A minibinder against a MIP18 family-like domain

The target is a MIP18 family-like domain-containing protein from TACK group archaea: MSEEEGGAKIVLEGPKELLDRIVEALKEVYDPEIPVNVYDLGLIYEVRVEGPREKPRIKVKMSLTAIGCPVSVALPAYVEDAIREAVPEAEDVEVEVVFDPPWTPERVTPEGRELLKTIYGYDVVEQWKRAAQQQYGG

The starting binder is a helical miniprotein of 78 residues: SRRRRRRLLRLMRYAIRAFKKNRELYEAARRLLENDDDEFDEDDIDELIRLAREARDRFPPNFRPFFDRLIELLEEAR

The target's site has two parts. One is a loop from Tyr30 to Pro35, preceded by Lys27 and Glu28. The other is a helix bearing Glu114 and the largely nonpolar Leu115, Thr118, Ile119 and Tyr120. All structures and binding effects here are computed, not measured. Each mutant is compared with its parent, the best design so far.

The first mutant, R10K+F63N, alters binder helices 1 and 4. The starting design has no reliable pose, so its contacts are unknown. The predicted grip loosens, and the parent stays. The mutant also lacks a reliable pose, leaving the loss unexplained.

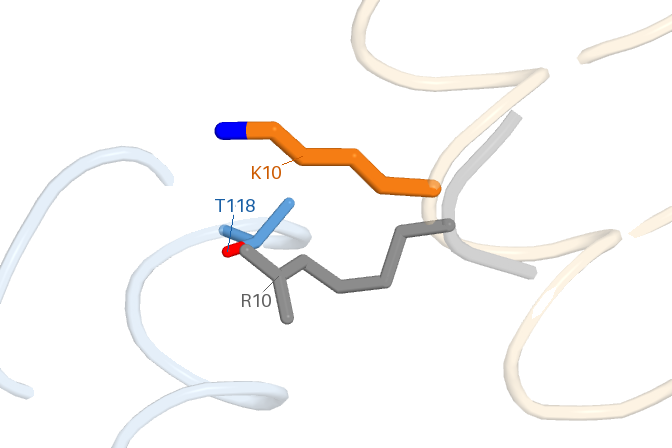
R10K near target Thr118, with the old binder laid onto the new pose (old side chain gray, new orange, target residues blue). The close-ups each come from a single predicted structure, whose polar contacts are dashed; the text goes by what most predictions agree on, which may be fewer bonds.

Y14G+K21H+F66R changes helix 1, the following loop and helix 4. Calculations indicate that it disfavors complex formation, and it is dropped. No pose emerges to show why, though glycine generally destabilizes helices.

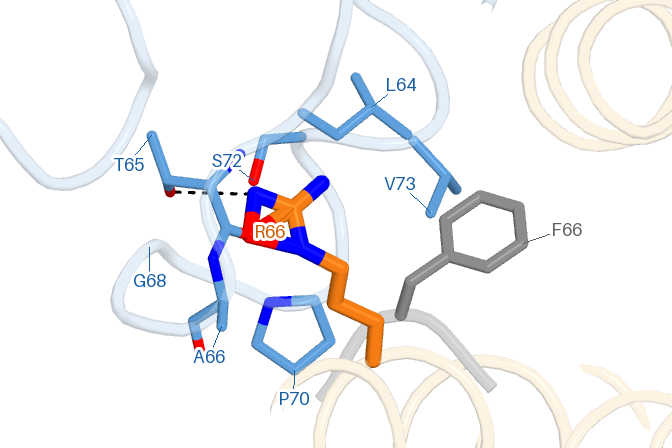
F66R near target Leu64, Pro70 and Val73, with the old binder laid onto the new pose.

Y14Q+K21E+R69V alters the same three segments. Predicted binding drops, again without dependable contacts to interpret, and the parent stays.

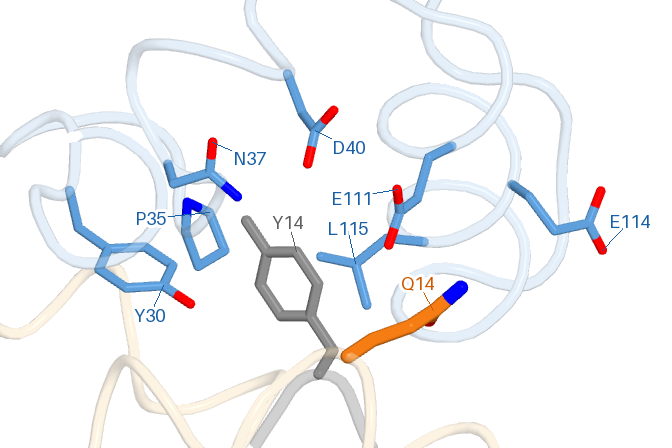
Y14Q with target Tyr30, Pro35 and Leu115.

R69K exchanges one positive side chain for another in helix 4. The mutant is expected to bind about as well as the parent and is not kept. Its Lys69 rests against target Ile119, without evident benefit.

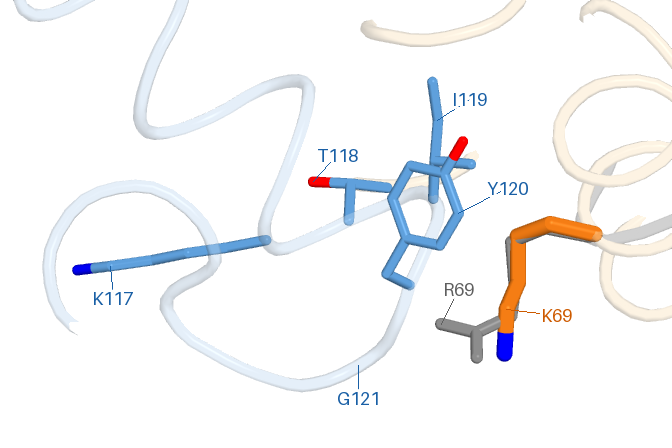
R69K with target Thr118, Ile119 and Tyr120.

L8I+R10I puts two isoleucines into helix 1. Predicted affinity improves, and this becomes the parent. Binder Ile10 lies against target Glu114 and Thr118, while Ile8 makes no lasting contact. A compact nonpolar group plausibly suits the threonine methyl and the glutamate's carbon stem, although neither change is tested alone.

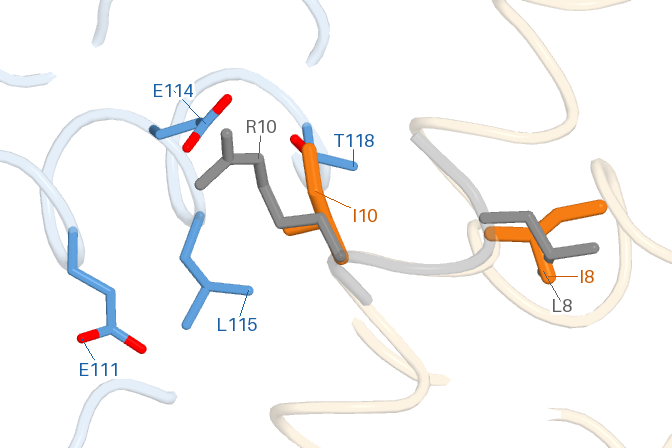
L8I+R10I with target Glu114, Leu115 and Thr118.

R7S+F63M+R69L replaces three contacting residues. Binder Arg7 leans on target Thr118, and Phe63 on target Tyr30 and Pro35. Binder Arg69 hydrogen-bonds to the target's Thr118 backbone and touches its Ile119. The modelled grip loosens sharply, and the parent stays. The pose becomes uncertain, perhaps because serine and leucine lack the arginines' reach.

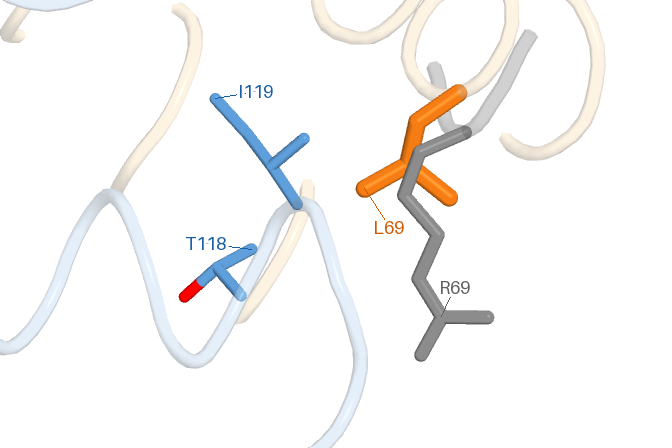
R69L with target Thr118 and Ile119.

I10H+R17L replaces the isoleucine on target Glu114 and Thr118, along with binder Arg17, which forms salt bridges to target Glu24 and Glu111 while lying against the like-charged Lys27. Complex formation is computed to be strongly disfavored, and the mutant is discarded. No clear pose remains. Lost charge pairing, a more polar residue at position 10, or both could be responsible.

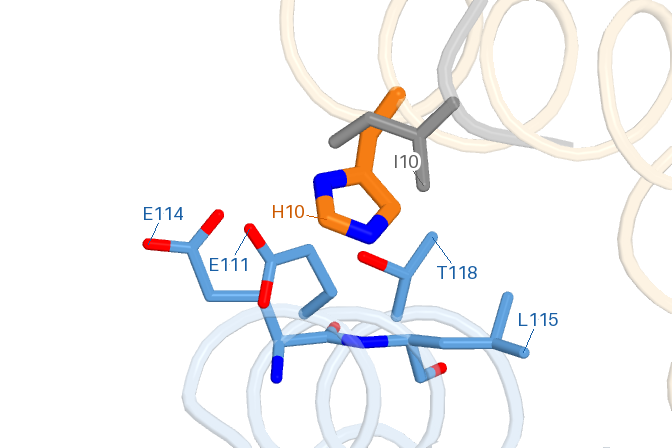
I10H with target Glu114, Leu115 and Thr118.

R7K+L11V+R69Q changes three binder residues that all meet target Thr118, with Arg69 also reaching target Ile119. Predicted binding falls steeply, and the parent stays. The binder can no longer be placed reliably. Each replacement is shorter, so together they may fit the target helix poorly.

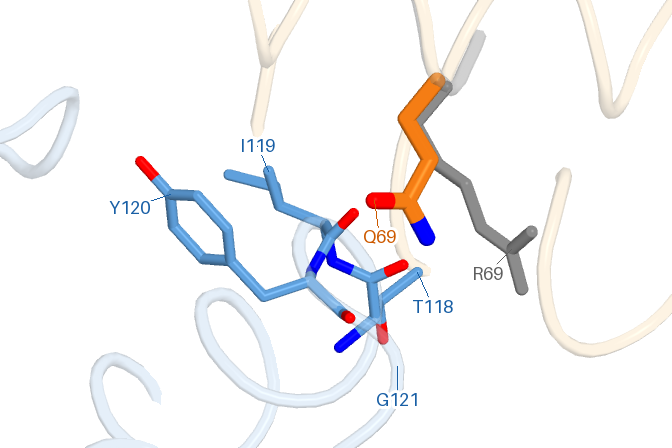
R69Q near target Thr118, Ile119 and Tyr120, with the mutant laid onto the parent's pose.

N62Q lengthens a helix 4 side chain that hydrogen-bonds to the backbone of target Asp31 and touches the adjacent Pro32 and Glu33. The mutant is predicted to bind better and becomes the parent. Binder Gln62 keeps the same partners, while Phe63 loses contact with target Pro35. The contacts do not explain the gain, though an extra methylene may ease the hydrogen bond's geometry.

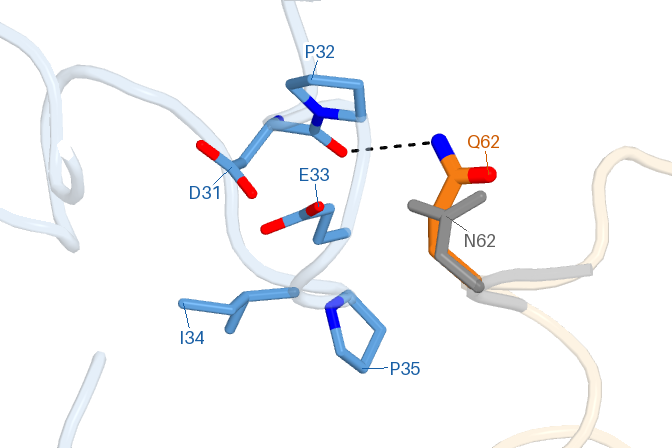
N62Q with the target loop from Asp31 to Pro35.

Y14A removes a helix 1 tyrosine that sits against target Tyr30, Pro35 and Leu115 and hydrogen-bonds to the Pro35 backbone. Predicted affinity diminishes, and the parent stays. Binder Ala14 still touches Leu115 and makes a backbone hydrogen bond to target Tyr30. Binder Arg17 and Phe63 pick up target Glu28 and Pro35, respectively. In this parent, these adjustments apparently fail to replace the ring.

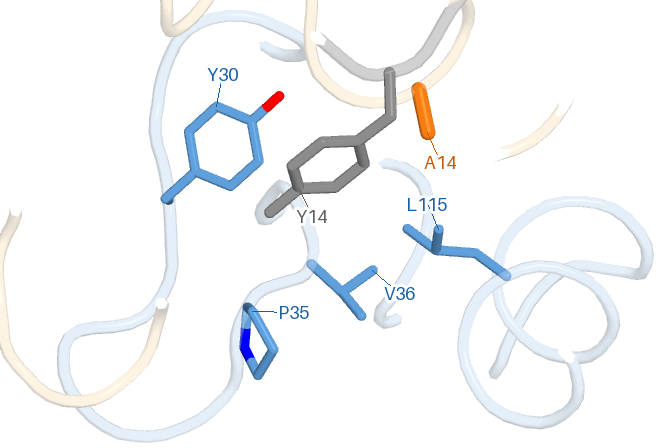
Y14A with target Tyr30, Pro35 and Leu115.

R4M+Y14A+K20P combines that truncation with changes at binder Arg4, which has no steady partner, and loop residue Lys20, which forms a salt bridge with target Glu28. The computed grip weakens greatly, and the mutant is dropped. Its pose is unresolved. Proline removes the charge and restricts the backbone, which may compound the tyrosine's loss.

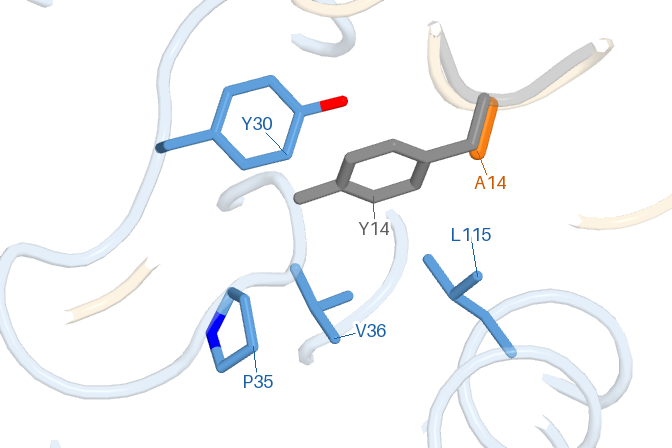
Y14A in the triple mutant, with target Tyr30, Pro35 and Leu115.

Y14A+F66L pairs the truncation with a change at binder Phe66, which rests on target Ile119. Calculations strongly disfavor this complex, so the parent stays. Binder Ala14 behaves as in the single mutant, Leu66 still meets Ile119, and binder Ile10 and Phe63 gain target Leu115 and Pro35, respectively. These contacts do not account for so large a loss.

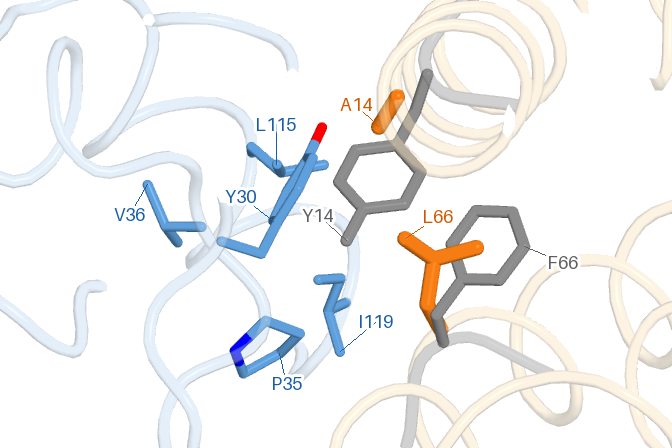
Y14A+F66L with target Tyr30, Pro35, Leu115 and Ile119.

Y26R+E42R+F59G alters helix 2, helix 3 and a loop, at positions with no steady target contact. Predicted binding rises, and all three changes are carried forward. The new residues also lack partners, but binder Phe63 regains target Pro35. Added positive charge may suit this acidic target, or glycine may let helix 4 settle differently; the contributions cannot be separated.

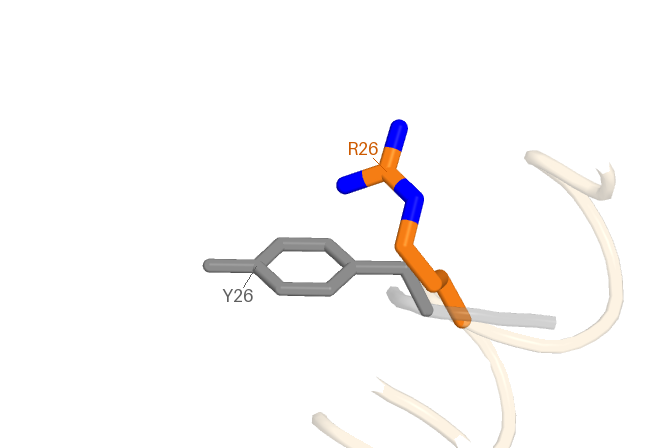
Y26R, with no target residue near enough to be drawn.

R17H+F63S+R69S replaces binder Arg17, now paired with target Glu24 and touching Lys27, and binder Phe63 and Arg69, which hold the target's loop and helix, respectively. The mutant is expected to bind far worse and is discarded. It has no dependable pose, probably because shorter side chains withdraw support across the site.

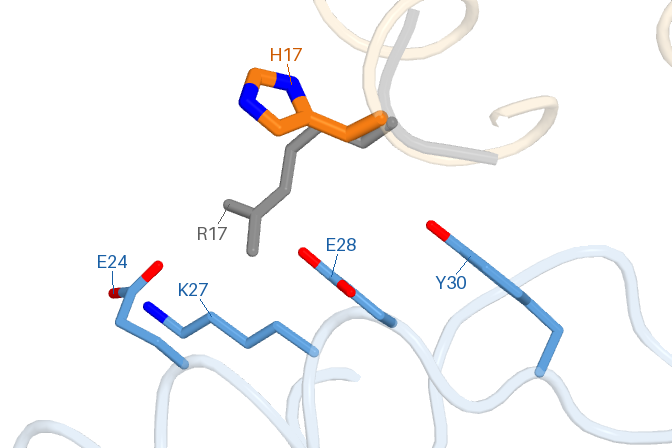
R17H near target Glu24, Lys27 and Glu28, with the mutant laid onto the parent's pose.

Y14A+E27R+F66L again removes the tyrosine facing target Tyr30, Pro35 and Leu115 and the phenylalanine on target Ile119. It also reverses the charge of binder Glu27, a helix 2 residue without steady contacts. Predicted affinity improves, making this the parent. Binder Ala14 touches target Leu115, Leu66 and now Leu11 meet target Ile119, and Arg27 finds no partner. Since Y14A+F66L fares so badly earlier, the reversal presumably depends on E27R, the inherited Y26R+E42R+F59G, or both. Long-range attraction is possible, but the contacts do not settle the matter.

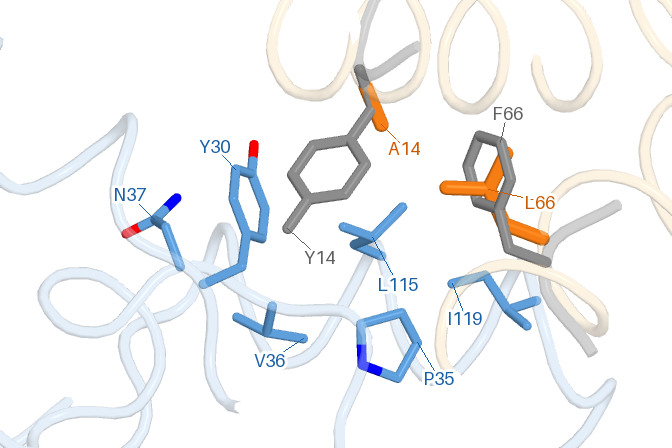
Y14A+F66L in the triple mutant, with target Tyr30, Pro35, Leu115 and Ile119.

F63M replaces the ring lying on target Tyr30 and Pro35. The modelled grip neither tightens nor loosens appreciably, and the parent stays. Binder Met63 keeps both partners, and Ile10 gains target Leu115. Nonpolar bulk seems sufficient here, which suggests that the arginine changes drive the loss in R7S+F63M+R69L, although the parents differ.

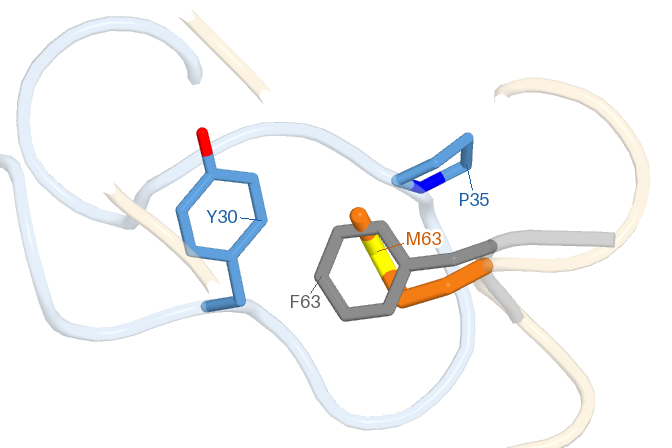
F63M with target Tyr30 and Pro35.

K21R changes a binder loop residue with no lasting contact. Predicted binding stays about level, and the change is not kept. Binder Arg21 only grazes target Glu85, and with the charge unchanged there is probably little to gain.

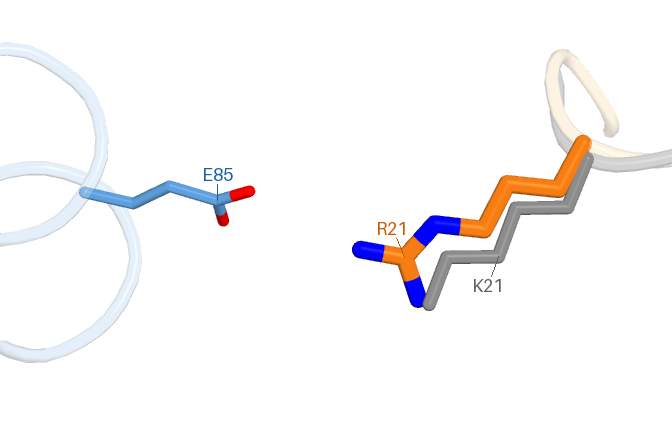
K21R with target Glu85.

The best design carries L8I+R10I+Y14A+Y26R+E27R+E42R+F59G+N62Q+F66L. Its interface is modelled with confidence, and it is predicted to bind far better than the start: SRRRRRRILILMRAAIRAFKKNRELRRAARRLLENDDDEFDRDDIDELIRLAREARDRGPPQFRPLFDRLIELLEEAR

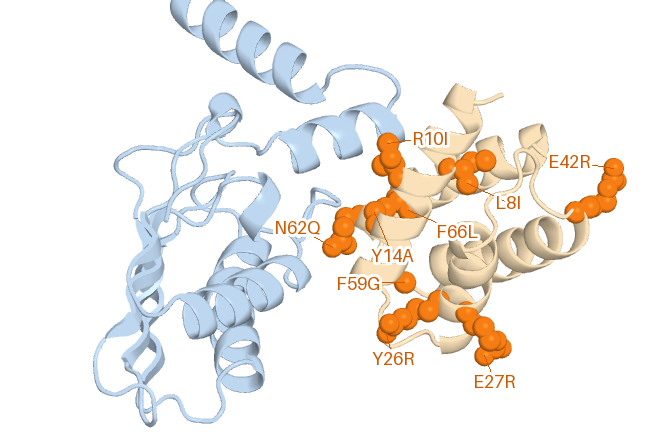
The final complex, with the target pale blue, the binder pale orange and side chains that differ from the start as orange spheres.

The predictions favor a binder that holds both parts of the site through helices 1 and 4. Against the target helix, they favor nonpolar Ile10 and Leu11 flanked by the long Arg7 and Arg69, with binder Arg6 pairing with target Glu114 and Pro65 resting on target Tyr120. Against the target loop, they favor glutamine at binder position 62 to bond with the backbone, and phenylalanine or methionine at 63. Binder Ala18 also meets target Tyr30, while Arg17 and Lys20 lie beside the target's nearby glutamates.

The changes to avoid, on the evidence of combined mutants, are shortening several contacting side chains at once, placing polar residues at binder positions 10 or 63, and removing the charges at 17 or 20. Extra positive charge outside the interface accompanies predicted gains. Alanine at 14 and leucine at 66 are favored only in company with those outlying changes, so they should not be assumed to transfer to another parent.